Engineer: The target is a DNA alkylation repair protein from the Chryseobacterium group: MLAKAFDHHCSITGYEQSLPKIKTWLNDSNANVKRAVIEGFRICMGRPYFKEHPKVAIHLISAHRSEDSEYLRKSVGNALRDIGKKHPAEVSEELAT

The starting antibody Fv, numbered sequentially along each chain, is: VH: EVQLVESGGGLVKPGGSLKLSCTASGFTYGNDEESWVRQTPEKRLEWVAFIFEPFGLIYYPDTVKGRFTISRDNAENTLYLQMSSLKSEDTAIYYCARSDEHPYDYWGLGTTLTVSS VL: DIQMTQSPSSLSASLGGRVTITCKASQDINDQLAWYQHKPGKGPRLLIHYADILQPGIPSRFSGSGSGRDYSFSISNLEPEDVATYYCLQDSLGPSFGAGTKLELK

Here is the predicted structure of the unmutated complex.
Amino acid sequence: MLAKAFDHHCSITGYEQSLPKIKTWLNDSNANVKRAVIEGFRICMGRPYFKEHPKVAIHLISAHRSEDSEYLRKSVGNALRDIGKKHPAEVSEELAT
Amino acid sequence: EVQLVESGGGLVKPGGSLKLSCTASGFTYGNDEESWVRQTPEKRLEWVAFIFEPFGLIYYPDTVKGRFTISRDNAENTLYLQMSSLKSEDTAIYYCARSDEHPYDYWGLGTTLTVSS
Amino acid sequence: DIQMTQSPSSLSASLGGRVTITCKASQDINDQLAWYQHKPGKGPRLLIHYADILQPGIPSRFSGSGSGRDYSFSISNLEPEDVATYYCLQDSLGPSFGAGTKLELK
Repeated sequence: MLAKAFDHHCSITGYEQSLPKIKTWLNDSNANVKRAVIEGFRICMGRPYFKEHPKVAIHLISAHRSEDSEYLRKSVGNALRDIGKKHPAEVSEELAT
Repeated sequence: EVQLVESGGGLVKPGGSLKLSCTASGFTYGNDEESWVRQTPEKRLEWVAFIFEPFGLIYYPDTVKGRFTISRDNAENTLYLQMSSLKSEDTAIYYCARSDEHPYDYWGLGTTLTVSS
Repeated sequence: DIQMTQSPSSLSASLGGRVTITCKASQDINDQLAWYQHKPGKGPRLLIHYADILQPGIPSRFSGSGSGRDYSFSISNLEPEDVATYYCLQDSLGPSFGAGTKLELK
């Protein structure tokens, strides 16, 4: 539910235009706010802006791979696994650095 | 300790309305996934309303869309489900549930709605 | 939406025995599957999240496994308190529950 609701929000605002708010939310103290954004990327990566700029999302997601919340870390792992199916080189490059 | 307590269930005629409440304790409110989930007489569990307060995200399945409204009062630590145009197939035990560290890791005890002539 | 097919609908087993319940998803859910126990008069209780990770305080006789679309839940050394209805839930792209499995003791 969370992924669909987040994607709907971004579709109304515009995907590139949502980036400042996305970055703000990824710095929230509540791990579930960060998780909402990460889960949303699982759908948003199929949208035109992020298809053309996959590294934007990959960087934002991978920055949270060591978070204290297990639920958030699982969401990060699942998002990178999903993205890696379509952008294997970009995900591999990110995880190597 | 987290507790969720639902209230407001009862017997309603078809076409009627009812408002359910869920009061939470032992929890800092805001920034959480909250849902209403119902158990039908056939023992099926069905999600019927979703709210993620931090983004103002609200979502309903088509079966209740336009009839049910989820809302939250942070000052009262209370989640609401306003139901209208009730049908016999809305008869169920209604639970509030939260996803904090895991999917639906907190549930209330349930409140029963019966829609019958 | 993702459909969950849970089997069997009911089970009868002996104390000390072992049972297995399965859930099949209509598409890959990336291990985002949870198992719940439900007893009358109580709310559902989360037992296992992310397919195979036990919640704190849940006995190790409960276990989960699977990946992709196919998931299993097992109870070994059955005890009287295990009489309940069990549900799977996928939470990948919106929640959907399995139809439930009623467990009874012989």

Analyst: All structures and binding outcomes here are computed, not measured.

Engineer: Heavy-chain Phe52 lies against the target's Leu2, Asn32, Val33 and Ala36, while heavy-chain His102 grazes its Glu70 and Tyr71. Which way do Phe52 to Leu and His102 to Tyr shift predicted affinity?

Analyst: Sharply downward, with no reliable placement of the antibody. Leucine may underfill the space the ring occupied, but either substitution could be responsible.

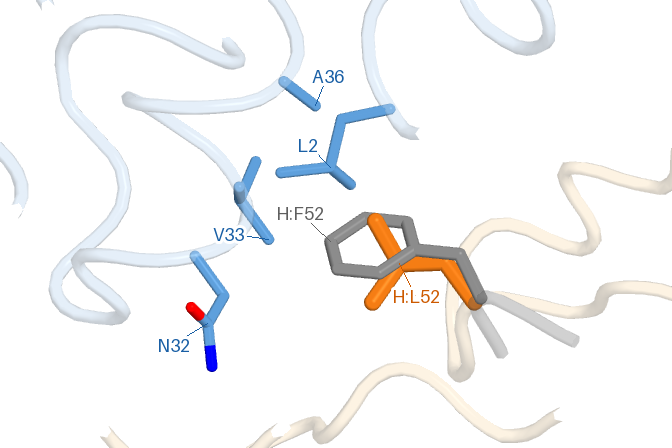
Heavy-chain Phe52 to Leu, with the old side chain gray, the new one orange, and target Leu2, Asn32, Val33 and Ala36 blue. Only one of the repeated predictions is pictured each time, with dashes for its possible hydrogen bonds; a bond that most other predictions lack is treated as absent in the text.

Engineer: Next come heavy-chain Gly56 to Asp and Glu101 to Lys, with light-chain Gln32 to Asn and Leu93 to Ser. The heavy-chain pair has little target contact. Gln32 hydrogen-bonds to target Arg42, and Leu93 meets target Lys4 and Ile43. Is binding stronger, weaker or preserved?

Analyst: Stronger, by this estimate, so all four enter the current lead. The antibody shifts. Light-chain Asn32 hydrogen-bonds to target Arg35 and Glu39, light-chain Ser93 bonds to target Lys4 and the Met1 backbone, and light-chain Asp31 gains a salt bridge to target Lys74. Shorter polar side chains may allow a closer fit, though no substitution can be credited alone.

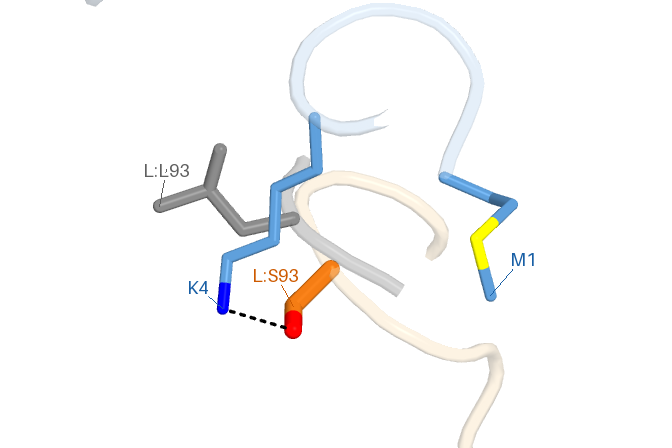
Light-chain Leu93 to Ser beside target Met1 and Lys4, with the old binder overlaid on the new pose.

Engineer: Consider heavy-chain Gly30 to Ser and Phe55 to Ile, with light-chain Asn30 to Lys and Asp91 to Gly. On the target, Gly30 brushes Asn30, and Phe55 contacts Ala5, Phe6, Trp25 and Ala36. Light-chain Asn30 bonds to target Arg42, and Asp91 to target Met1 and Arg35. Does the modelled complex tighten or loosen?

Analyst: It loosens greatly, leaving no dependable structure. Losing an aromatic ring from a hydrophobic patch and putting lysine near arginine are both plausible causes.

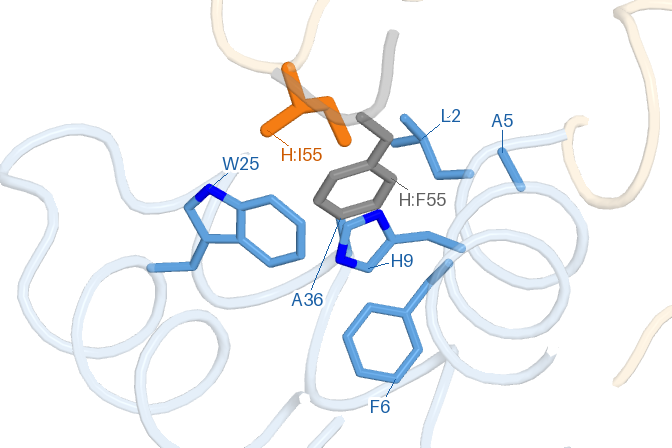
Heavy-chain Phe55 to Ile near target Ala5, Phe6, Trp25 and Ala36.

Engineer: Heavy-chain His102 skims target Asn32 and Tyr71, and light-chain Asp52 forms a salt bridge with target Lys74. Are His102 to Tyr and Asp52 to Glu predicted to improve on the current lead?

Analyst: No, they are a large step backward, and the binding geometry is uncertain. The charge is preserved, so the extra bulk or reach of either side chain may be the problem.

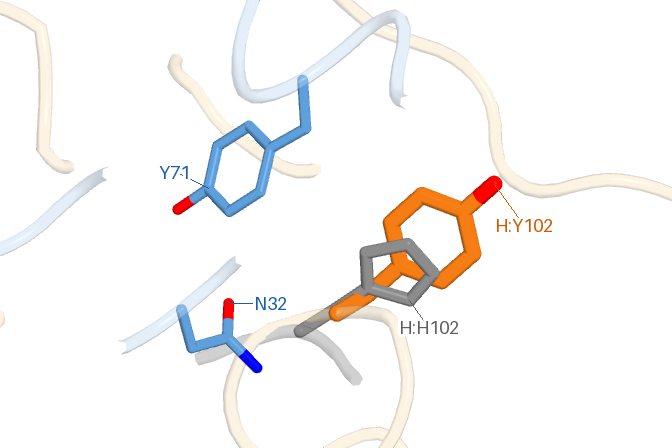
Heavy-chain His102 to Tyr near target Asn32 and Tyr71.

Engineer: Heavy-chain Phe55 occupies that hydrophobic patch, and heavy-chain Asp100 makes a backbone hydrogen bond with target Asn32. Where do Phe55 to Lys and Asp100 to Leu send affinity?

Analyst: Predicted affinity drops steeply, and no convincing complex emerges. Burying a charge among nonpolar residues is probably costly, although the leucine may contribute.

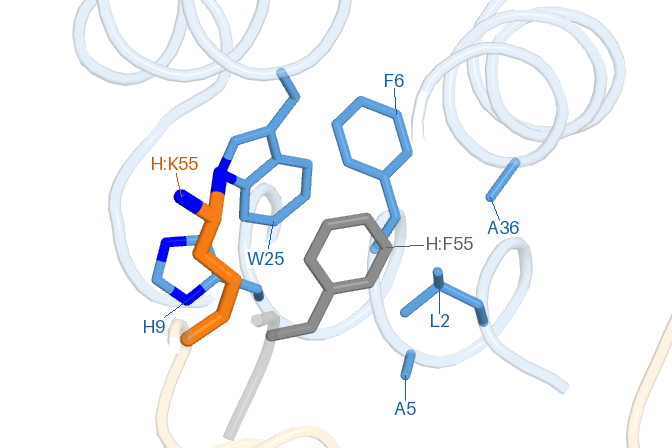
Heavy-chain Phe55 to Lys near target Ala5, Phe6, Trp25 and Ala36.

Engineer: Light-chain Asp91 bonds backbone to backbone with target Met1 and forms a salt bridge with target Arg35. What is your estimate for Asp91 to Ser alone?

Analyst: Predicted binding strengthens, making this the current lead. Ser91 only brushes target Met1, heavy-chain Trp47 loses that methionine, and heavy-chain Phe55 gains target Val37. The contacts don't readily explain the gain, but the salt bridge appears dispensable.

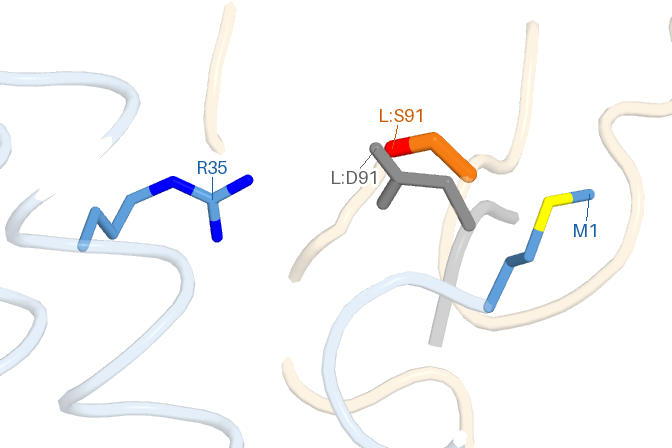
Light-chain Asp91 to Ser near target Met1 and Arg35.

Engineer: Take heavy-chain Phe55 to Tyr, Asp56 to Trp and Pro103 to Asn, with light-chain Asp52 to Ala. Phe55 fills its patch, Asp56 grazes target His9, Pro103 rests on target Tyr71, and Asp52 pairs with target Lys74. Is the modelled complex tighter or looser?

Analyst: Much looser, and the antibody moves. Heavy-chain Tyr55 keeps target Trp25 but leaves Ala5, Phe6 and Ala36, bonding to target Asp28. Heavy-chain Asn103 bonds to target Asn32, while the new tryptophan and alanine find no steady partner. Target Lys74 loses both light-chain salt bridges. The new hydrogen bonds seem poor compensation.

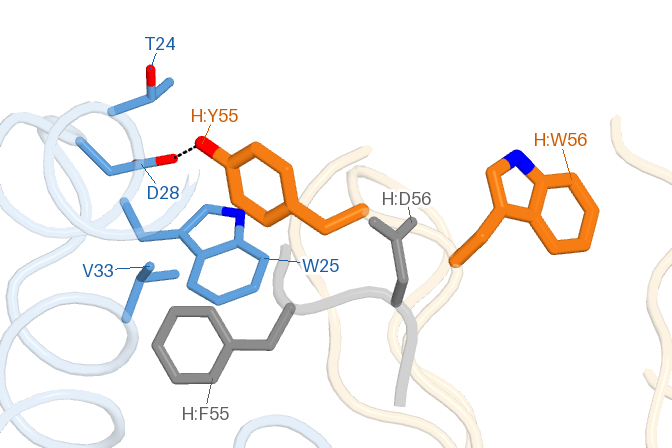
Heavy-chain Phe55 to Tyr and Asp56 to Trp near target Trp25, Asp28 and Val33, with the old binder overlaid on the new pose.

Engineer: Heavy-chain Ser99 lightly contacts target Asn32, and light-chain Asp52 pairs with target Lys74. Would Ser99 to Leu with Asp52 to Gln beat the current lead?

Analyst: No, the prediction is far poorer. Heavy-chain Leu99 settles against target Asn32, but light-chain Gln52 has no lasting contact. Light-chain Asp31 and Tyr50 also lose their bonds to target Lys74, suggesting that these interactions support one another.

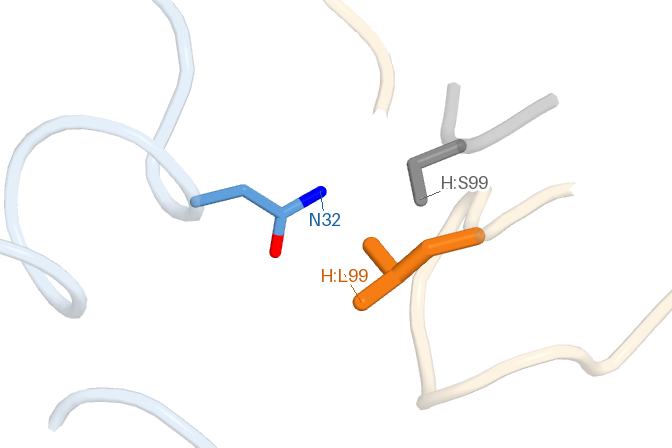
Heavy-chain Ser99 to Leu beside target Asn32.

Engineer: Light-chain Tyr50 hydrogen-bonds to target Glu39, Asn78 and Lys74, and lies along its Tyr71 and Ser75. Nearby, light-chain Asp52 holds Lys74. Which way do Tyr50 to Leu and Asp52 to His move affinity?

Analyst: Far downward in the prediction, without a trustworthy binding position. Leucine lacks the ring and hydroxyl, and histidine lacks the negative charge, so this polar network probably unravels.

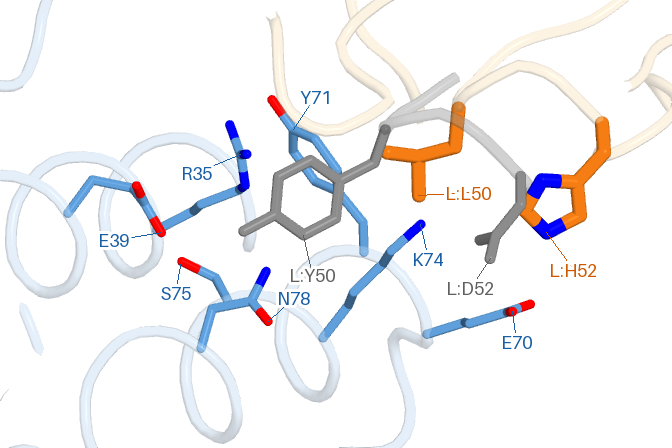
Light-chain Tyr50 to Leu and Asp52 to His near target Glu39, Tyr71, Lys74 and Asn78.

Engineer: Light-chain Ser91 and Gly94 both make only slight contact with target Met1. Do Ser91 to Asp and Gly94 to Asp strengthen, weaken or preserve binding?

Analyst: They strengthen it, by this estimate, and both join the current lead. Light-chain Asp91 recovers its backbone bond to target Met1, and light-chain Asp94 contacts that methionine and forms a salt bridge with target Lys4. Since Asp91 fared worse than serine earlier, Asp94 is the likelier source of the gain, perhaps by matching the lysine's charge.

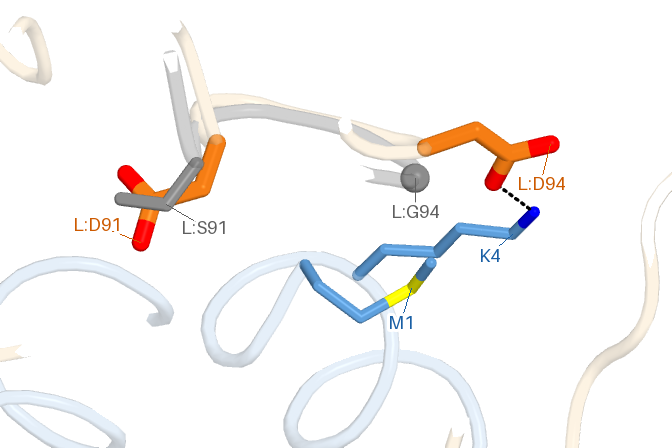
Light-chain Gly94 to Asp and Ser91 to Asp beside target Met1 and Lys4.

Engineer: Now heavy-chain Phe55 to Glu, Ser99 to Asp and Asp100 to Arg, with light-chain Asn30 to Arg. Phe55 sits in its patch, Ser99 grazes target Asn32, Asp100 bonds to it, and Asn30 leans on target Arg42. How does the modelled complex respond?

Analyst: It loosens considerably. Heavy-chain Glu55 bonds to target Lys21 and Trp25 but abandons the rest of the patch. Heavy-chain Arg100 lacks the backbone bond, and light-chain Arg30 brings positive charge close to target Arg42. Lost hydrophobic contact and repulsion may both count.

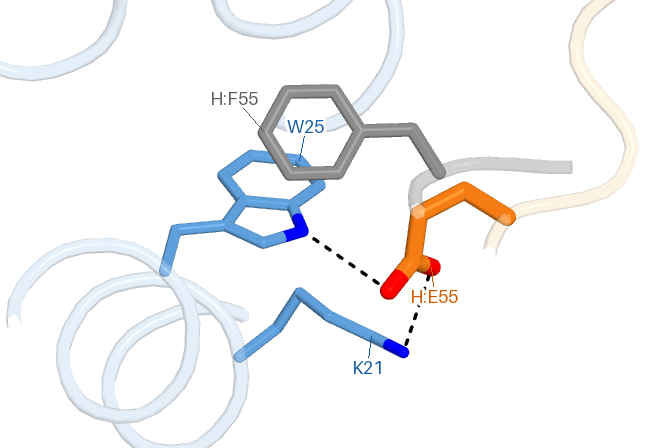
Heavy-chain Phe55 to Glu near target Lys21 and Trp25, with the old binder overlaid on the new pose.

Engineer: Heavy-chain His102 now rests against target Tyr71, and light-chain Asp52 still pairs with target Lys74. Are His102 to Trp and Asp52 to Pro a predicted improvement?

Analyst: No, a major setback. Heavy-chain Trp102 retains target Tyr71. Light-chain Pro52 touches target Lys74 but cannot form a salt bridge, and light-chain Tyr50 loses its backbone bond there. Contact alone apparently cannot replace the charge, though the tryptophan may also hurt.

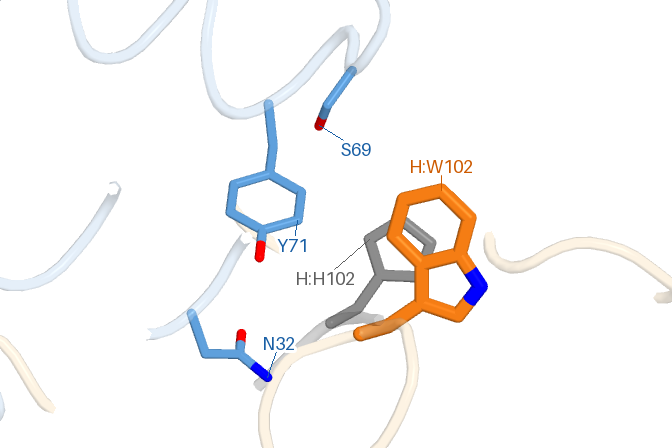
Heavy-chain His102 to Trp near target Asn32, Ser69 and Tyr71.

Engineer: What about heavy-chain Phe50 to Gln, with light-chain Tyr50 to Leu, Ile53 to Pro and Asp94 to Leu? On the target, Phe50 covers Met1 and Leu2, Tyr50 spans Glu39 to Asn78, Ile53 meets Glu70 and Tyr71, and Asp94 pairs with Lys4.

Analyst: Affinity is expected to fall heavily, and the model finds no secure arrangement. Two separate contact regions change together, so the blame cannot be apportioned.

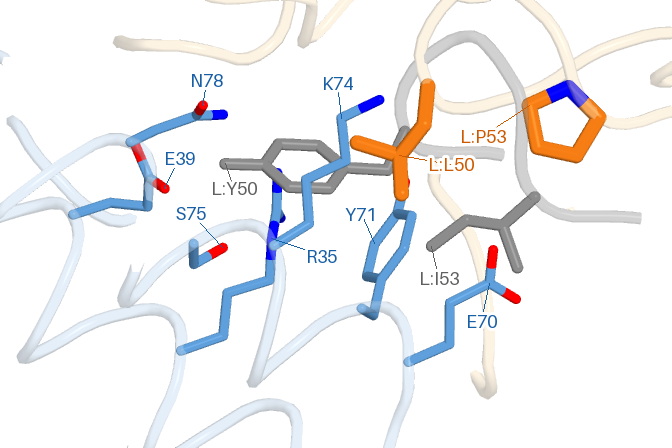
Light-chain Tyr50 to Leu and Ile53 to Pro near target Glu39, Glu70, Tyr71, Lys74 and Asn78.

Engineer: With heavy-chain Phe55 in its patch and light-chain Asn30 against target Arg42, how do you estimate Phe55 to Tyr plus Asn30 to Tyr affect binding?

Analyst: They weaken it greatly, by this estimate. Light-chain Tyr30 keeps target Arg42 and adds Ile43. Heavy-chain Tyr55 again bonds to target Asp28 and gives up Ala5, Phe6 and Ala36. The hydroxyl's need for a polar partner may draw the ring away.

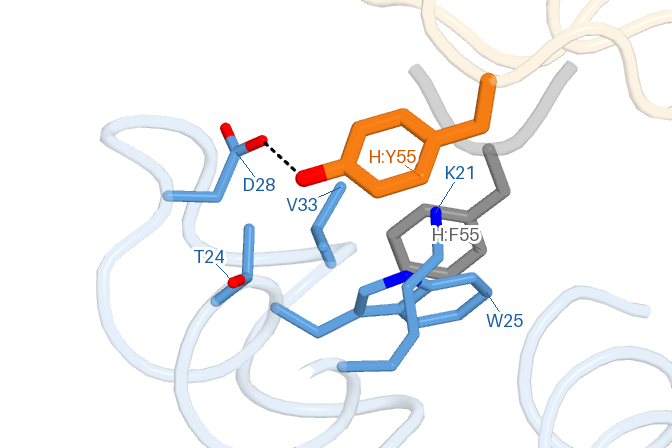
Heavy-chain Phe55 to Tyr near target Lys21, Trp25 and Asp28, with the old binder overlaid on the new pose.

Engineer: Heavy-chain Glu33 contacts target Leu2. Does Glu33 to Pro, together with heavy-chain Phe55 to Tyr in the hydrophobic patch, tighten or loosen the modelled complex?

Analyst: It loosens it markedly. Heavy-chain Pro33 keeps target Leu2, while heavy-chain Tyr55 again leaves most of the patch and bonds to target Asp28. That recurrence implicates the tyrosine, although it is never tested alone.

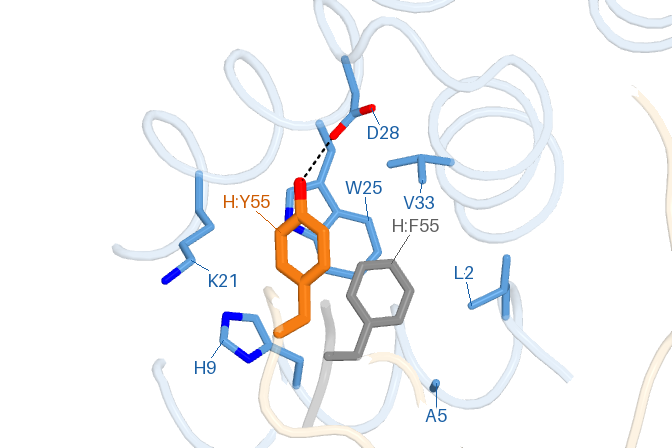
Heavy-chain Phe55 to Tyr near target Ala5, Trp25, Asp28 and Val33.

Engineer: Heavy-chain Pro103 sits against target Arg35. Is Pro103 to Glu alone predicted to surpass the current lead?

Analyst: No, it is a step backward. Heavy-chain Glu103 forms a salt bridge with target Arg35 and touches target Leu2, which heavy-chain Phe50 loses. Proline's compactness and rigidity may be worth more than the added charge pair.

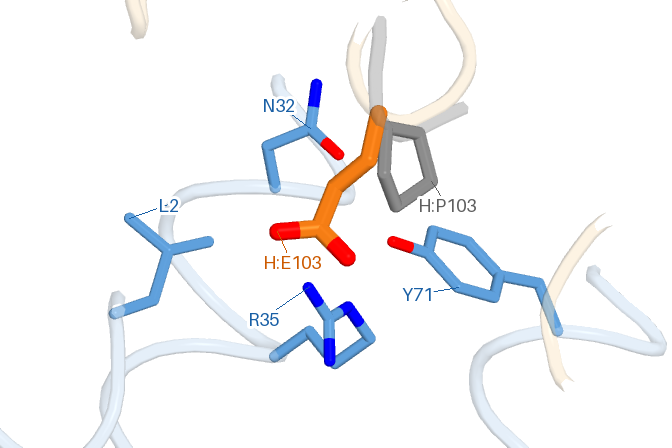
Heavy-chain Pro103 to Glu near target Leu2 and Arg35.

Engineer: Which way does affinity go if heavy-chain Pro103 to Glu, beside target Arg35, is combined with heavy-chain Phe55 to Tyr, beside target Phe6 and Trp25?

Analyst: Steeply downward in the model, with no credible bound structure. Glutamate alone costs less, which suggests that the tyrosine adds its own penalty.

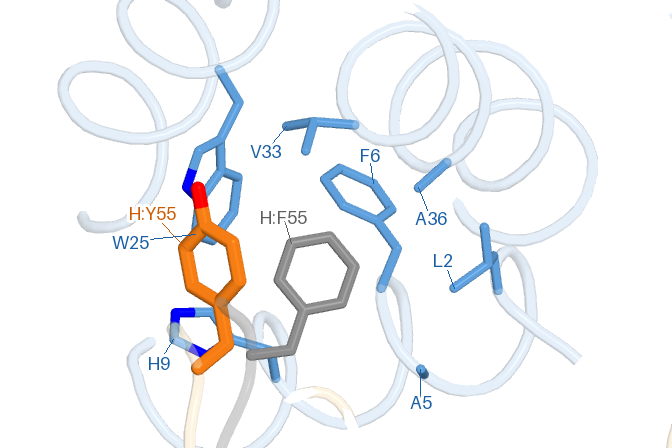
Heavy-chain Phe55 to Tyr near target Ala5, Phe6, Trp25 and Ala36, with the variant overlaid on the earlier design's pose.

Engineer: Consider heavy-chain Glu33 to Tyr, Phe55 to Ile and Asp100 to Gln, with light-chain Asp91 to Trp. Glu33 meets target Leu2, Phe55 fills its patch, and Asp100 and Asp91 make backbone bonds with target Asn32 and Met1, respectively. Is binding stronger, weaker or preserved?

Analyst: Weaker, by this estimate, and the antibody repositions. Heavy-chain Tyr33 adds target Asn32, Arg35, Ala36 and Tyr71, heavy-chain Gln100 keeps the backbone bond, and light-chain Trp91 trades target Met1 for Tyr71. Heavy-chain Ile55 retains only target Trp25. The new aromatic contacts may partly offset the poorly filled patch.

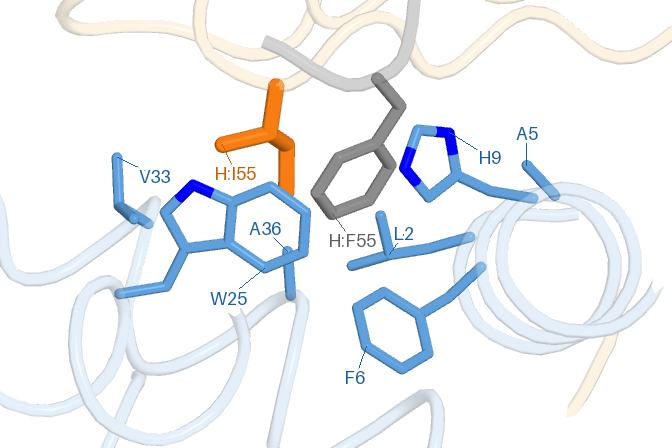
Heavy-chain Phe55 to Ile near target Ala5, Phe6, Trp25 and Ala36.

Engineer: Which design comes out best overall?

Analyst: The one carrying heavy-chain Gly56 to Asp and Glu101 to Lys, and light-chain Gln32 to Asn, Leu93 to Ser and Gly94 to Asp, with light-chain Asp91 restored. It is predicted to bind far better than the starting antibody, with a confidently modelled interface.

Its sequence is: VH: EVQLVESGGGLVKPGGSLKLSCTASGFTYGNDEESWVRQTPEKRLEWVAFIFEPFDLIYYPDTVKGRFTISRDNAENTLYLQMSSLKSEDTAIYYCARSDKHPYDYWGLGTTLTVSS VL: DIQMTQSPSSLSASLGGRVTITCKASQDINDNLAWYQHKPGKGPRLLIHYADILQPGIPSRFSGSGSGRDYSFSISNLEPEDVATYYCLQDSSDPSFGAGTKLELK

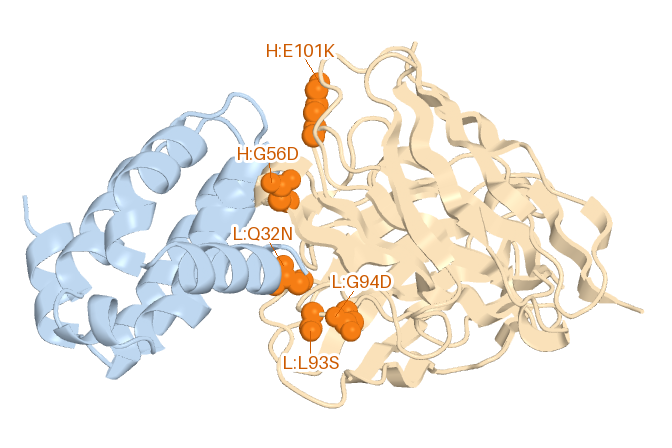
The final complex, with the target pale blue, the binder pale orange, and side chains that differ from the start as orange spheres.

Engineer: What does this target want from a binder?

Analyst: The predictions favor phenylalanine at heavy-chain position 55, against target Ala5, Phe6, Trp25 and Ala36, with heavy-chain Trp47, Phe50 and Phe52 covering target Met1 and Leu2. On the light chain, they favor Tyr50 bonding to target Glu39 and Asn78, Asp31 and Asp52 pairing with target Lys74, and Asp94 pairing with target Lys4. Short polar residues at light-chain positions 32 and 93 suit target Glu39 and Met1.

They disfavor replacing heavy-chain Phe55, even with tyrosine, altering light-chain Asp52, enlarging heavy-chain His102, or placing positive charge beside target Arg42, although all of that evidence comes from combined substitutions. The single substitutions suggest keeping heavy-chain Pro103, and that a salt bridge to target Arg35 is not in itself a gain.